Minibinder design against the Hca operon transcriptional activator

The target was the Hca operon transcriptional activator from Clostridia, or possibly one domain of it. The site combined a helical face bearing acidic and aromatic side chains with neighboring strands and loops, one of them rich in charged residues.

Target sequence: MITEKDMQYVLTIANYGNLTKAANALFLSQPALSIHLKQLETSLGIQLFERKGRRMILTYAGEEFVKSARDITMKCFELEDRMIDIGKNVAVKLRIGYMVRQVESLFPSVMTAFNRLYPQSVVYAIDGHLSDHEEQLLAGDLDMFFGYNSVSNTRLSYETIYEDCLVAILPKSHPAVSFAESKESCIYPWLDLAHVRKERIILQHSNQSIRQLEEDALFYADVLPELTYKISSIDAGIRLAEQGYGIAFTLNSYLTSMKLSPDSVVLQVGDPDMRIPFSAAFRKEDENRKELKEWIRLTKELVSRQ

Starting 72-residue minibinder: MSLRAAFRSGAPYALRHAALALLEDDGRDPRAVVRELRDLLDEARRSGDMDPRDLRVVSRFVDRFERWARRR

Backbone model:
């Protein structure tokens, strides 16, 4: 018989893709987790995972197990919520996704404040490395996601936490700096990207969320880059721009974790009136869910103090 | 995703993605997409329920998209 422990262990292994990391998350030794998985697979008569180097890869059976285990886990959460409503005490279980940089800056402080209000709460922070957050929200695998949401799904609700802006990093000596101008809607001097049309433009890969913002800024300026360089690391791209290799982009909120060269300038780009909300996304039917509203309120309070 | 949803949801930067998807994924006529954008813009101006700053952004987007589409 498949137990809740069996499902928890398999889901955790699938999430981390690594037995040692999964065992750590479960507060188990790696040998103990490995033995449990072997016993489960033996009982089922089928393998759920294949080992590929240090990675644990789901088999077809493993994928089917994970799909069903997620549905069962959601039904268990629903049952617990109903029993808590009947019993007056609320045990809150939340799965909240964050983009990687925001996990470290937001989650610990909000979790501490939230736990005071909901002492029996369990909140899981999920790194924003997962590519399918809207699908995960609708499937019930996440309750909320914090990021630069496209606001394109009518089955989701969105709540703005703070507004960001896209900036370009250039050497102070770059000729285009002289064209930067002050604008009321901008916190940095604003540059029309038309002035760097012939420069190498350093871009993130198309699967990275910032890439849409980079393309929007170029589109606004009617710039089709003649020369591009694609790089996955925002920090490395900024270092290249500081060395004069090209023009790099980042978000203003990312600069607090960076040390820019004193010979660099930060210029705001794109439509000067463009708003780039960092927002919470959640299922529309959950708009009135008290624990989600409270998590959002606490997040907004934290951001307002920074 | 529909153009109307992207236009009215308060995230103007999503509008470019939605419009391009109609051209590339659905094979829509660029002129028809531009007309739909103009109609949505006119509707937003009449209703007055869109934030004026966002309205400026979407208005500029529509102008740029129309010029871009004509060059195709």
């Amino acid at each position: 018989m498949i137990t809740e422990k069996d499902m928890q262990y398999v889901l955790t292994i699938a999430n981390y893709g690594n037995l040692t990391k999964a065992a750590n998350a479960l507060f188990l030794s790696q040998p103990a987790l490995s033995i449990h998985l072997k016993q489960l697979e033996t009982s089922l008569g089928i393998q759920l995972f294949e080992r590929k180097g240090r990675r644990m890869i789901l088999t077809y059976a493993g994928e089917e197990f994970v799909k069903s285990a997620r549905d069962i886990t959601m039904k268990c959460f629903e049952l617990e919520d109903r029993m808590i409503d009947i019993g007056k005490n609320v045990a809150v279980k939340l799965r909240i996704g964050y983009m990687v940089r925001q996990v470290e800056s937001l989650f610990p402080s909000v979790m501490t404040a939230f736990n005071r209000l909901y002492p029996q709460s369990v909140v899981y922070a999920i790194d924003g490395h997962l590519s399918d957050h809207e699908e995960q929200l609708l499937a019930g695998d996440l309750d909320m996601f914090f990021g630069y949401n496209s606001v394109s799904n009518t089955r989701l609700s969105y709540e703005t936490i703070y507004e960001d802006c896209l900036v370009a990093i250039l050497p102070k000596s770059h000729p285009a700096v002289s064209f930067a101008e002050s604008k009321e809607s901008c916190i940095y001097p604003w540059l029309d990207l038309a002035h760097v049309r012939k420069e190498r433009i350093i871009l993130q890969h198309s699967n990275q969320s910032i890439r849409q913002l980079e393309e929007d800024a170029l589109f606004y300026a009617d710039v089709l880059p003649e020369l591009t360089y694609k790089i996955s690391s925002i920090d490395a791209g900024i270092r290249l721009a500081e060395q004069g290799y090209g023009i790099a982009f980042t978000l203003n909120s990312y600069l607090t974790s960076m040390k820019l060269s004193p010979d660099s300038v930060v210029l705001q780009v794109g439509d000067p009136d463009m708003r780039i909300p960092f927002s919470a996304a959640f299922r529309k039917e959950d708009e009135n869910r008290k624990e989600l509203k409270e998590w959002i309120r606490l997040t907004k309070e934290l951001v307002s103090r920074q | 995703m529909s153009l109307r949803a992207a236009f009215r949801s308060g995230a103007p930067y999503a509008l470019r993605h939605a419009a391009l998807a109609l051209l590339e994924d659905d094979g829509r006529d660029p002129r028809a997409v531009v007309r739909e954008l103009r109609d949505l813009l006119d509707e937003a101006r009449r209703s007055g329920d869109m934030d004026p700053r966002d309205l400026r952004v979407v208005s500029r987007f529509v102008d740029r998209f129309e010029r871009w589409a004509r060059r195709r």

Every structure and every gain or loss in binding described here was estimated by computation, not measured.

The first variant was R16Q/D54H. Binder R16, on helix 2, formed a salt bridge with target E215 and lay against F219, while D54, on helix 4, grazed target R275. If these mutations were made, binding would probably be severely compromised. No reliable pose emerged. Losing the charge that paired with E215 was a plausible cause, though neither mutation was tested alone.

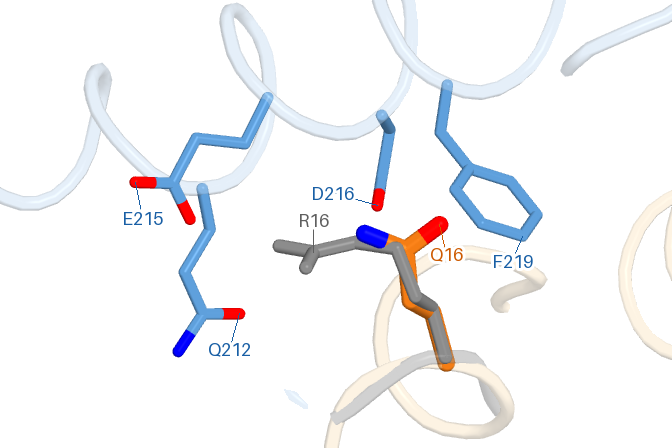
R16Q overlaid on the earlier pose, with the old side chain gray, the new one orange and target Q212, E215, D216 and F219 blue. Dashes in these pictures mark polar contacts in a single prediction; the discussion ignores those that don't recur across predictions.

S9M/V57Y changed a helix 1 serine touching target V151 and a helix 4 valine nestled against target D271, D273 and M274. With the pair introduced, binding was predicted to weaken greatly. The binder could not be placed with confidence, perhaps because tyrosine was too bulky for the valine's space.

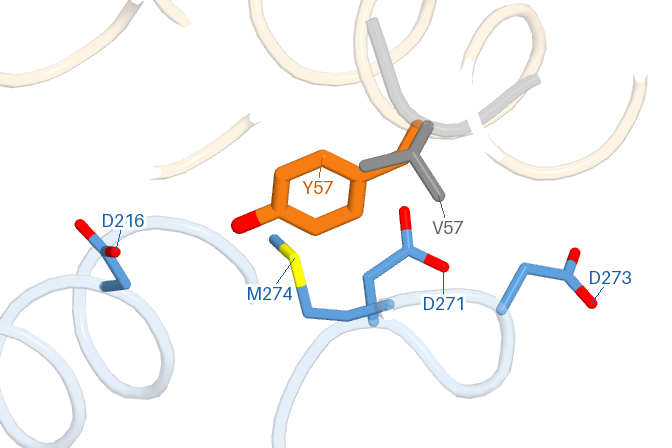
V57Y overlaid on the earlier pose, with target D216, D271, D273 and M274.

A11Q/A14I replaced two alanines, in a loop and on helix 2, that each brushed target S150. Should the binder carry both mutations, its affinity was expected to rise, and this became the working design. Q11 only skimmed the target, I14 had no consistent partner, and S9 loosened from target V151. However, binder P12 and Y13 now met target D216, and Y13 also reached Q212, suggesting that helix 2 had settled more favorably.

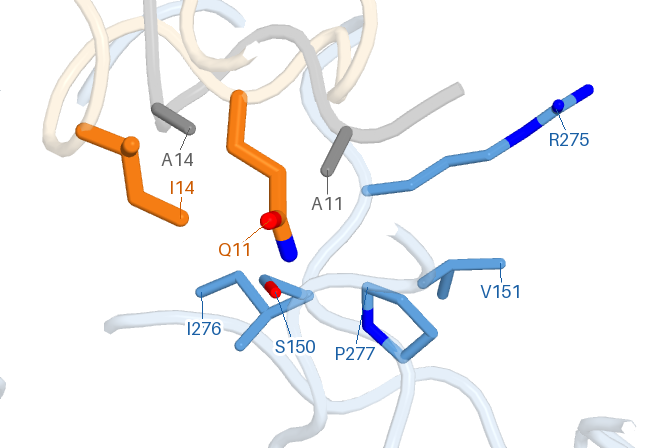
A11Q/A14I with target S150, V151, R275, I276 and P277.

Y13A/R60Q/R64Y altered helices 2 and 4. Y13 lay against target Q212, L213 and D216, R60 formed salt bridges with D271 and D273, and R64 touched F219 and Y220, hydrogen bonding to the latter's backbone. If all three were replaced, binding would probably suffer badly. No dependable pose was found. Ring packing and charge pairing were removed together, so their shares could not be separated.

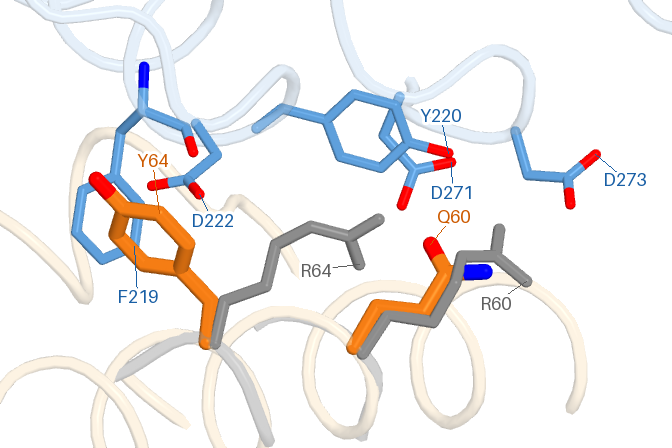
R64Y and R60Q overlaid on the earlier pose, with target F219, Y220, D222, D271 and D273.

Q11M/F61Y changed the loop glutamine, loosely beside target S150 and R275 to P277, and a helix 4 ring resting on target F219. Once these were introduced, predicted binding weakened sharply. M11 met target P277 and Y61 stayed on F219, while Y13 traded packing against D216 for a backbone hydrogen bond. These modest shifts did not explain so large a loss.

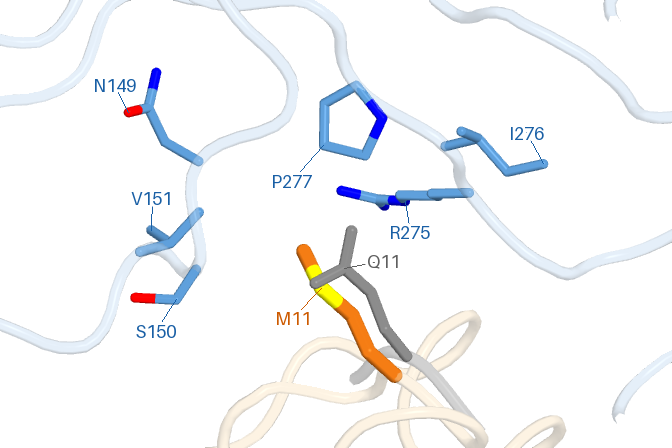
Q11M with target N149, S150, V151, R275, I276 and P277.

D51E/V57Y lengthened a loop aspartate paired with target R275 and enlarged the valine beside target D271, D273 and M274. Should the binder carry both, its affinity was expected to fall steeply. Its placement was uncertain, as in the earlier V57Y variant, which strengthened the suspicion of crowding at position 57.

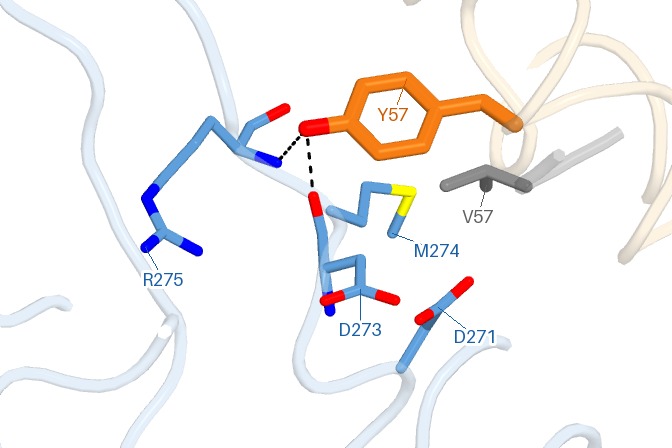
V57Y with target D271, D273, M274 and R275.

Y13H/D51E changed the tyrosine on target Q212, L213 and D216, along with the aspartate paired with target R275. If these mutations were made, binding would probably be compromised. H13 hydrogen bonded to D216 but no longer reached L213, E51 had no lasting contact, and binder H17 stopped packing against Q212. Binder R16 gained a salt bridge to D216 and Q11 met target S150, but these apparently did not offset the lost packing.

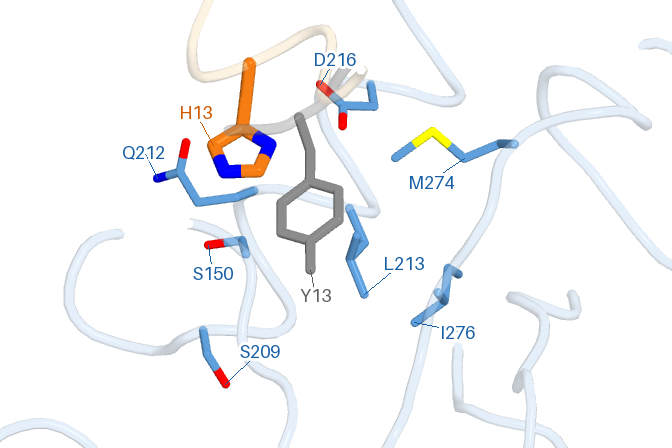
Y13H with target S150, S209, Q212, L213, D216, M274 and I276.

M1L/S9Q involved two binder residues that grazed target S150, with M1 also brushing S152. With the pair introduced, binding was predicted to weaken. L1 rested on S152, Q9 touched target V151 and hydrogen bonded to its backbone, and Q11 met target P277. Binder P12 left target D216, so contacts gained at the edge may have come at the expense of helix 2.

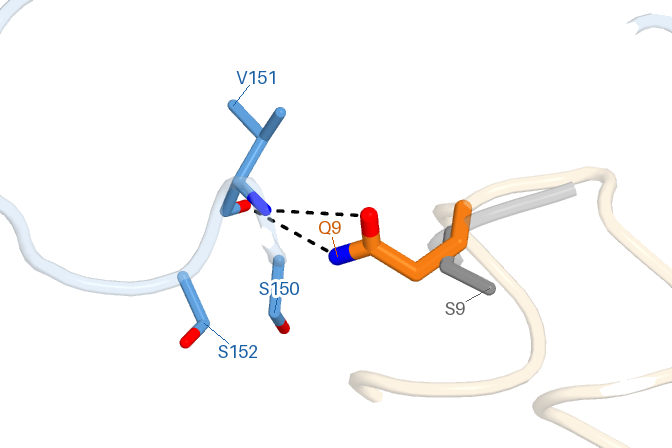
S9Q with target S150, V151 and S152.

S9R/R60M changed the serine near target S150 and the arginine bridging target D271 and D273. Should the binder carry these mutations, its computed affinity would drop far below the working design's. No trustworthy pose resulted. Methionine cannot form salt bridges with the aspartates, a likely cost, although S9R may have contributed.

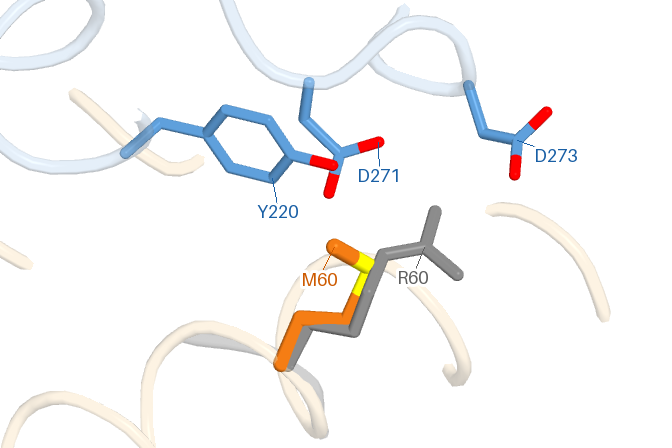
R60M overlaid on the earlier pose, with target Y220, D271 and D273.

R53Y/R71K replaced two helix 4 arginines. R53 hydrogen bonded to the backbone of target D273 and lay against R275 despite their like charges, while R71 paired with target D222. If both were replaced, binding would probably be much poorer. The pose was unresolved. Since lysine kept the positive charge, R53Y seemed the likelier cause, but it was not isolated.

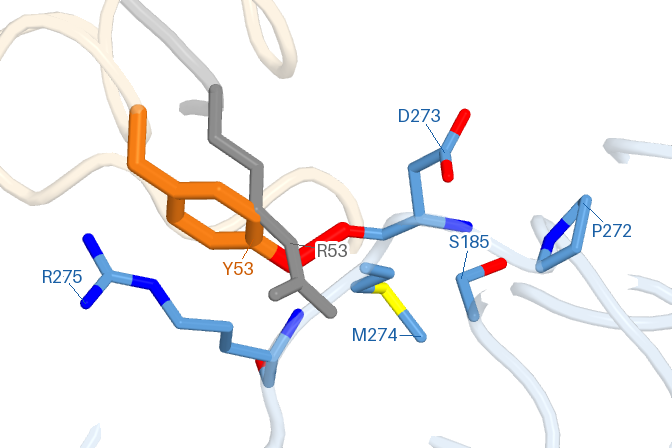
R53Y with target S185, P272, D273, M274 and R275.

H17A/D54R trimmed a helix 2 histidine hydrogen bonded to target Q212 and reversed the charge of an aspartate that by then paired with target R275. With these introduced, binding was predicted to improve, and the variant became the working design. A17 only brushed Q212, and R54 lightly touched target E163 and P277. Binder Q11 settled against P277, while P12 left D216 and D51 lost its salt bridge. The contacts offered no clear explanation, though less bulk on helix 2 or more positive charge near an acidic site might have helped.

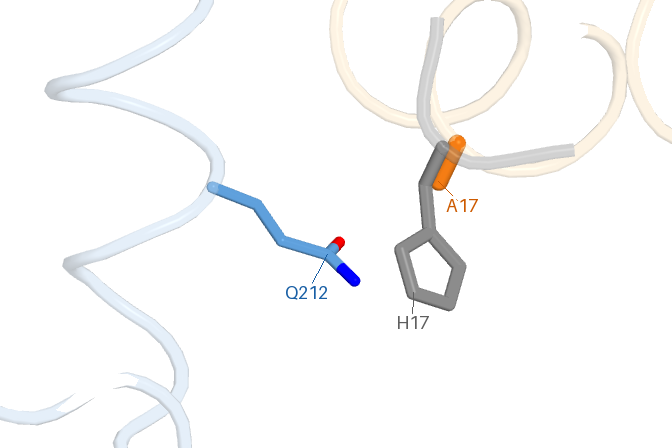
H17A with target Q212.

P12D/F65I/R71F changed residues that respectively touched target M274, rested on F219 and paired with D222. Should the binder carry all three, its affinity was expected to plunge. No convincing pose emerged. An acid placed near target D216, a lost aromatic ring and a lost salt bridge were all possible causes.

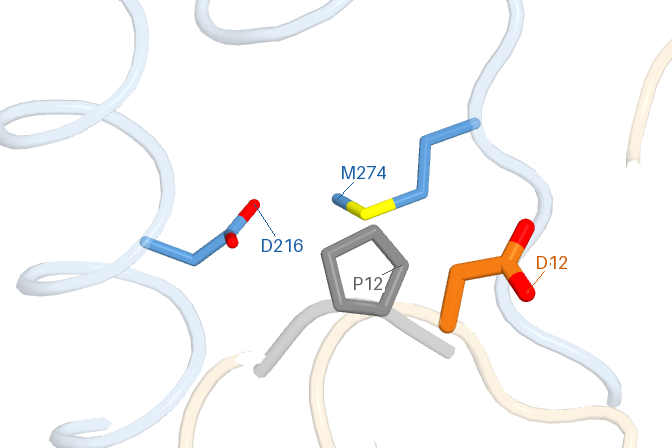
P12D with target D216 and M274.

Y13H/R53A replaced the tyrosine spanning target Q212, L213, D216 and M274, and the arginine that now paired with target E163 while holding the D273 backbone. If these mutations were made, binding would probably be heavily compromised. H13 again hydrogen bonded to D216 but lost L213 and M274, and A53 scarcely reached D273. Both histidine variants suggested that hydrogen bonds were a poor substitute for tyrosine's hydrophobic reach.

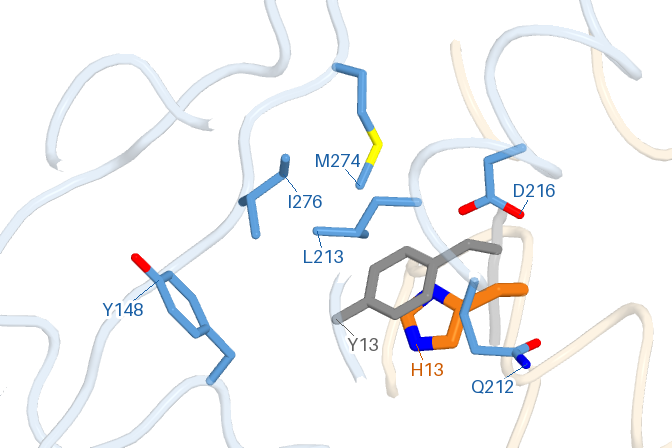
Y13H with target Y148, Q212, L213, D216, M274 and I276.

P12S/L20M/R67K changed the proline against target M274 and two residues, on helices 2 and 4, without stable target contacts. With all three introduced, binding was predicted to improve, making this the working design. S12 hydrogen bonded to target D216, M20 reached F219, and K67 remained unengaged. Binder Y13 added a backbone hydrogen bond to D216 and contact with I276, and Q11 met M274, although V57 left D271. Positions 12 and 20 were the likeliest contributors, by complementing the acidic and aromatic parts of the target helix.

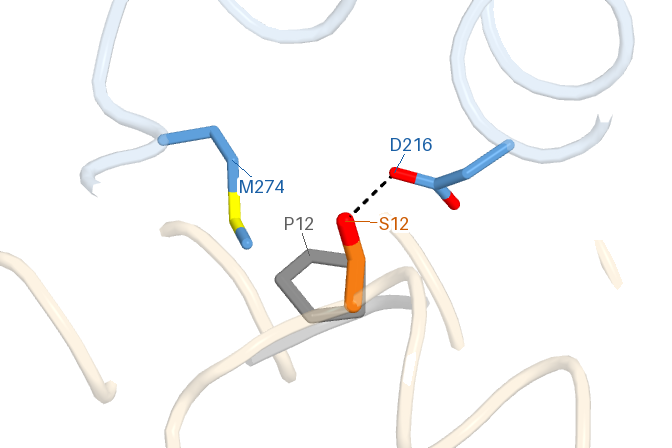
P12S with target D216 and M274.

A17S/R54F changed an alanine now resting on target Q212 and an arginine with no persistent partner. Should the binder carry this pair, its predicted affinity would fall sharply. S17 merely grazed Q212 and F54 found no partner. Binder Q11 left target M274, and the backbone hydrogen bonds joining Y13 to target D216 and R53 to target D273 disappeared. This suggested a broader loosening that could not be assigned to either mutation.

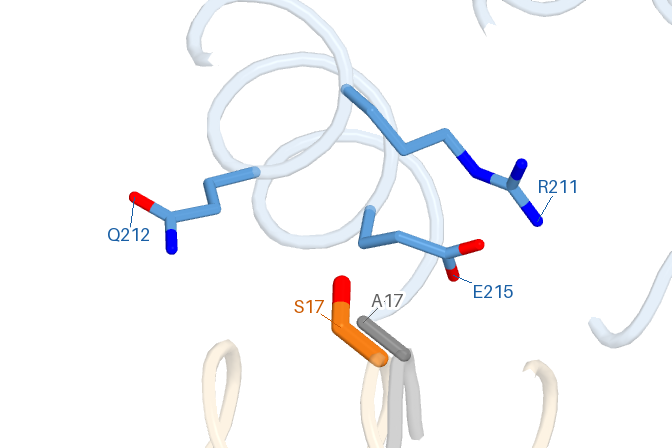
A17S with target R211, Q212 and E215, the earlier binder overlaid on the new pose.

The best design overall carried A11Q/P12S/A14I/H17A/L20M/D54R/R67K. It was predicted to bind far better than the starting design, with a confidently modelled interface.

Final sequence: MSLRAAFRSGQSYILRAAAMALLEDDGRDPRAVVRELRDLLDEARRSGDMDPRRLRVVSRFVDRFEKWARRR

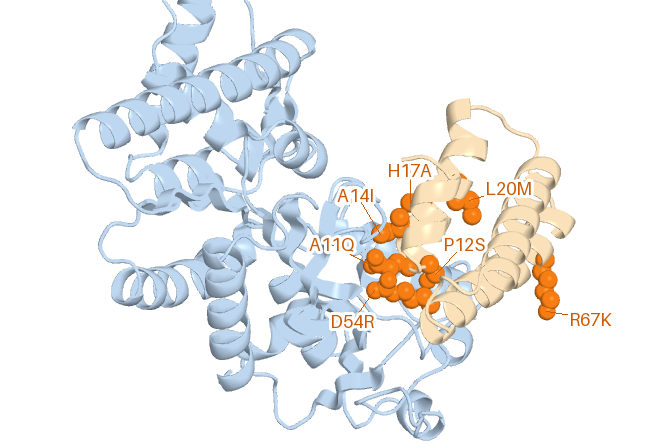
The final complex, with the target pale blue, the binder pale orange and side chains that differ from the start as orange spheres.

The predictions favored an interface carried by binder helices 2 and 4, although mutations always came in groups and preferences at single positions remained inferences. On helix 2, they favored a small hydrogen bond donor at 12 for target D216, tyrosine at 13 to reach L213, M274 and I276, arginine at 16 for E215, and alanine at 17 against Q212. Target F219 was best surrounded by hydrophobic side chains, supplied by binder M20, F61, F65 and W68.

On helix 4, they favored a compact valine at 57 against target M274, and arginines at 53, 56, 60 and 71 for the target acids E163, D271, D273 and D222, with another at 64 for the Y220 backbone. They disfavored variants that removed these contacting arginines where that was tried, shrank Y13, placed tyrosine at 57 or put an acid at 12. Extra contacts around target V151 and S152 were not enough to improve predicted binding.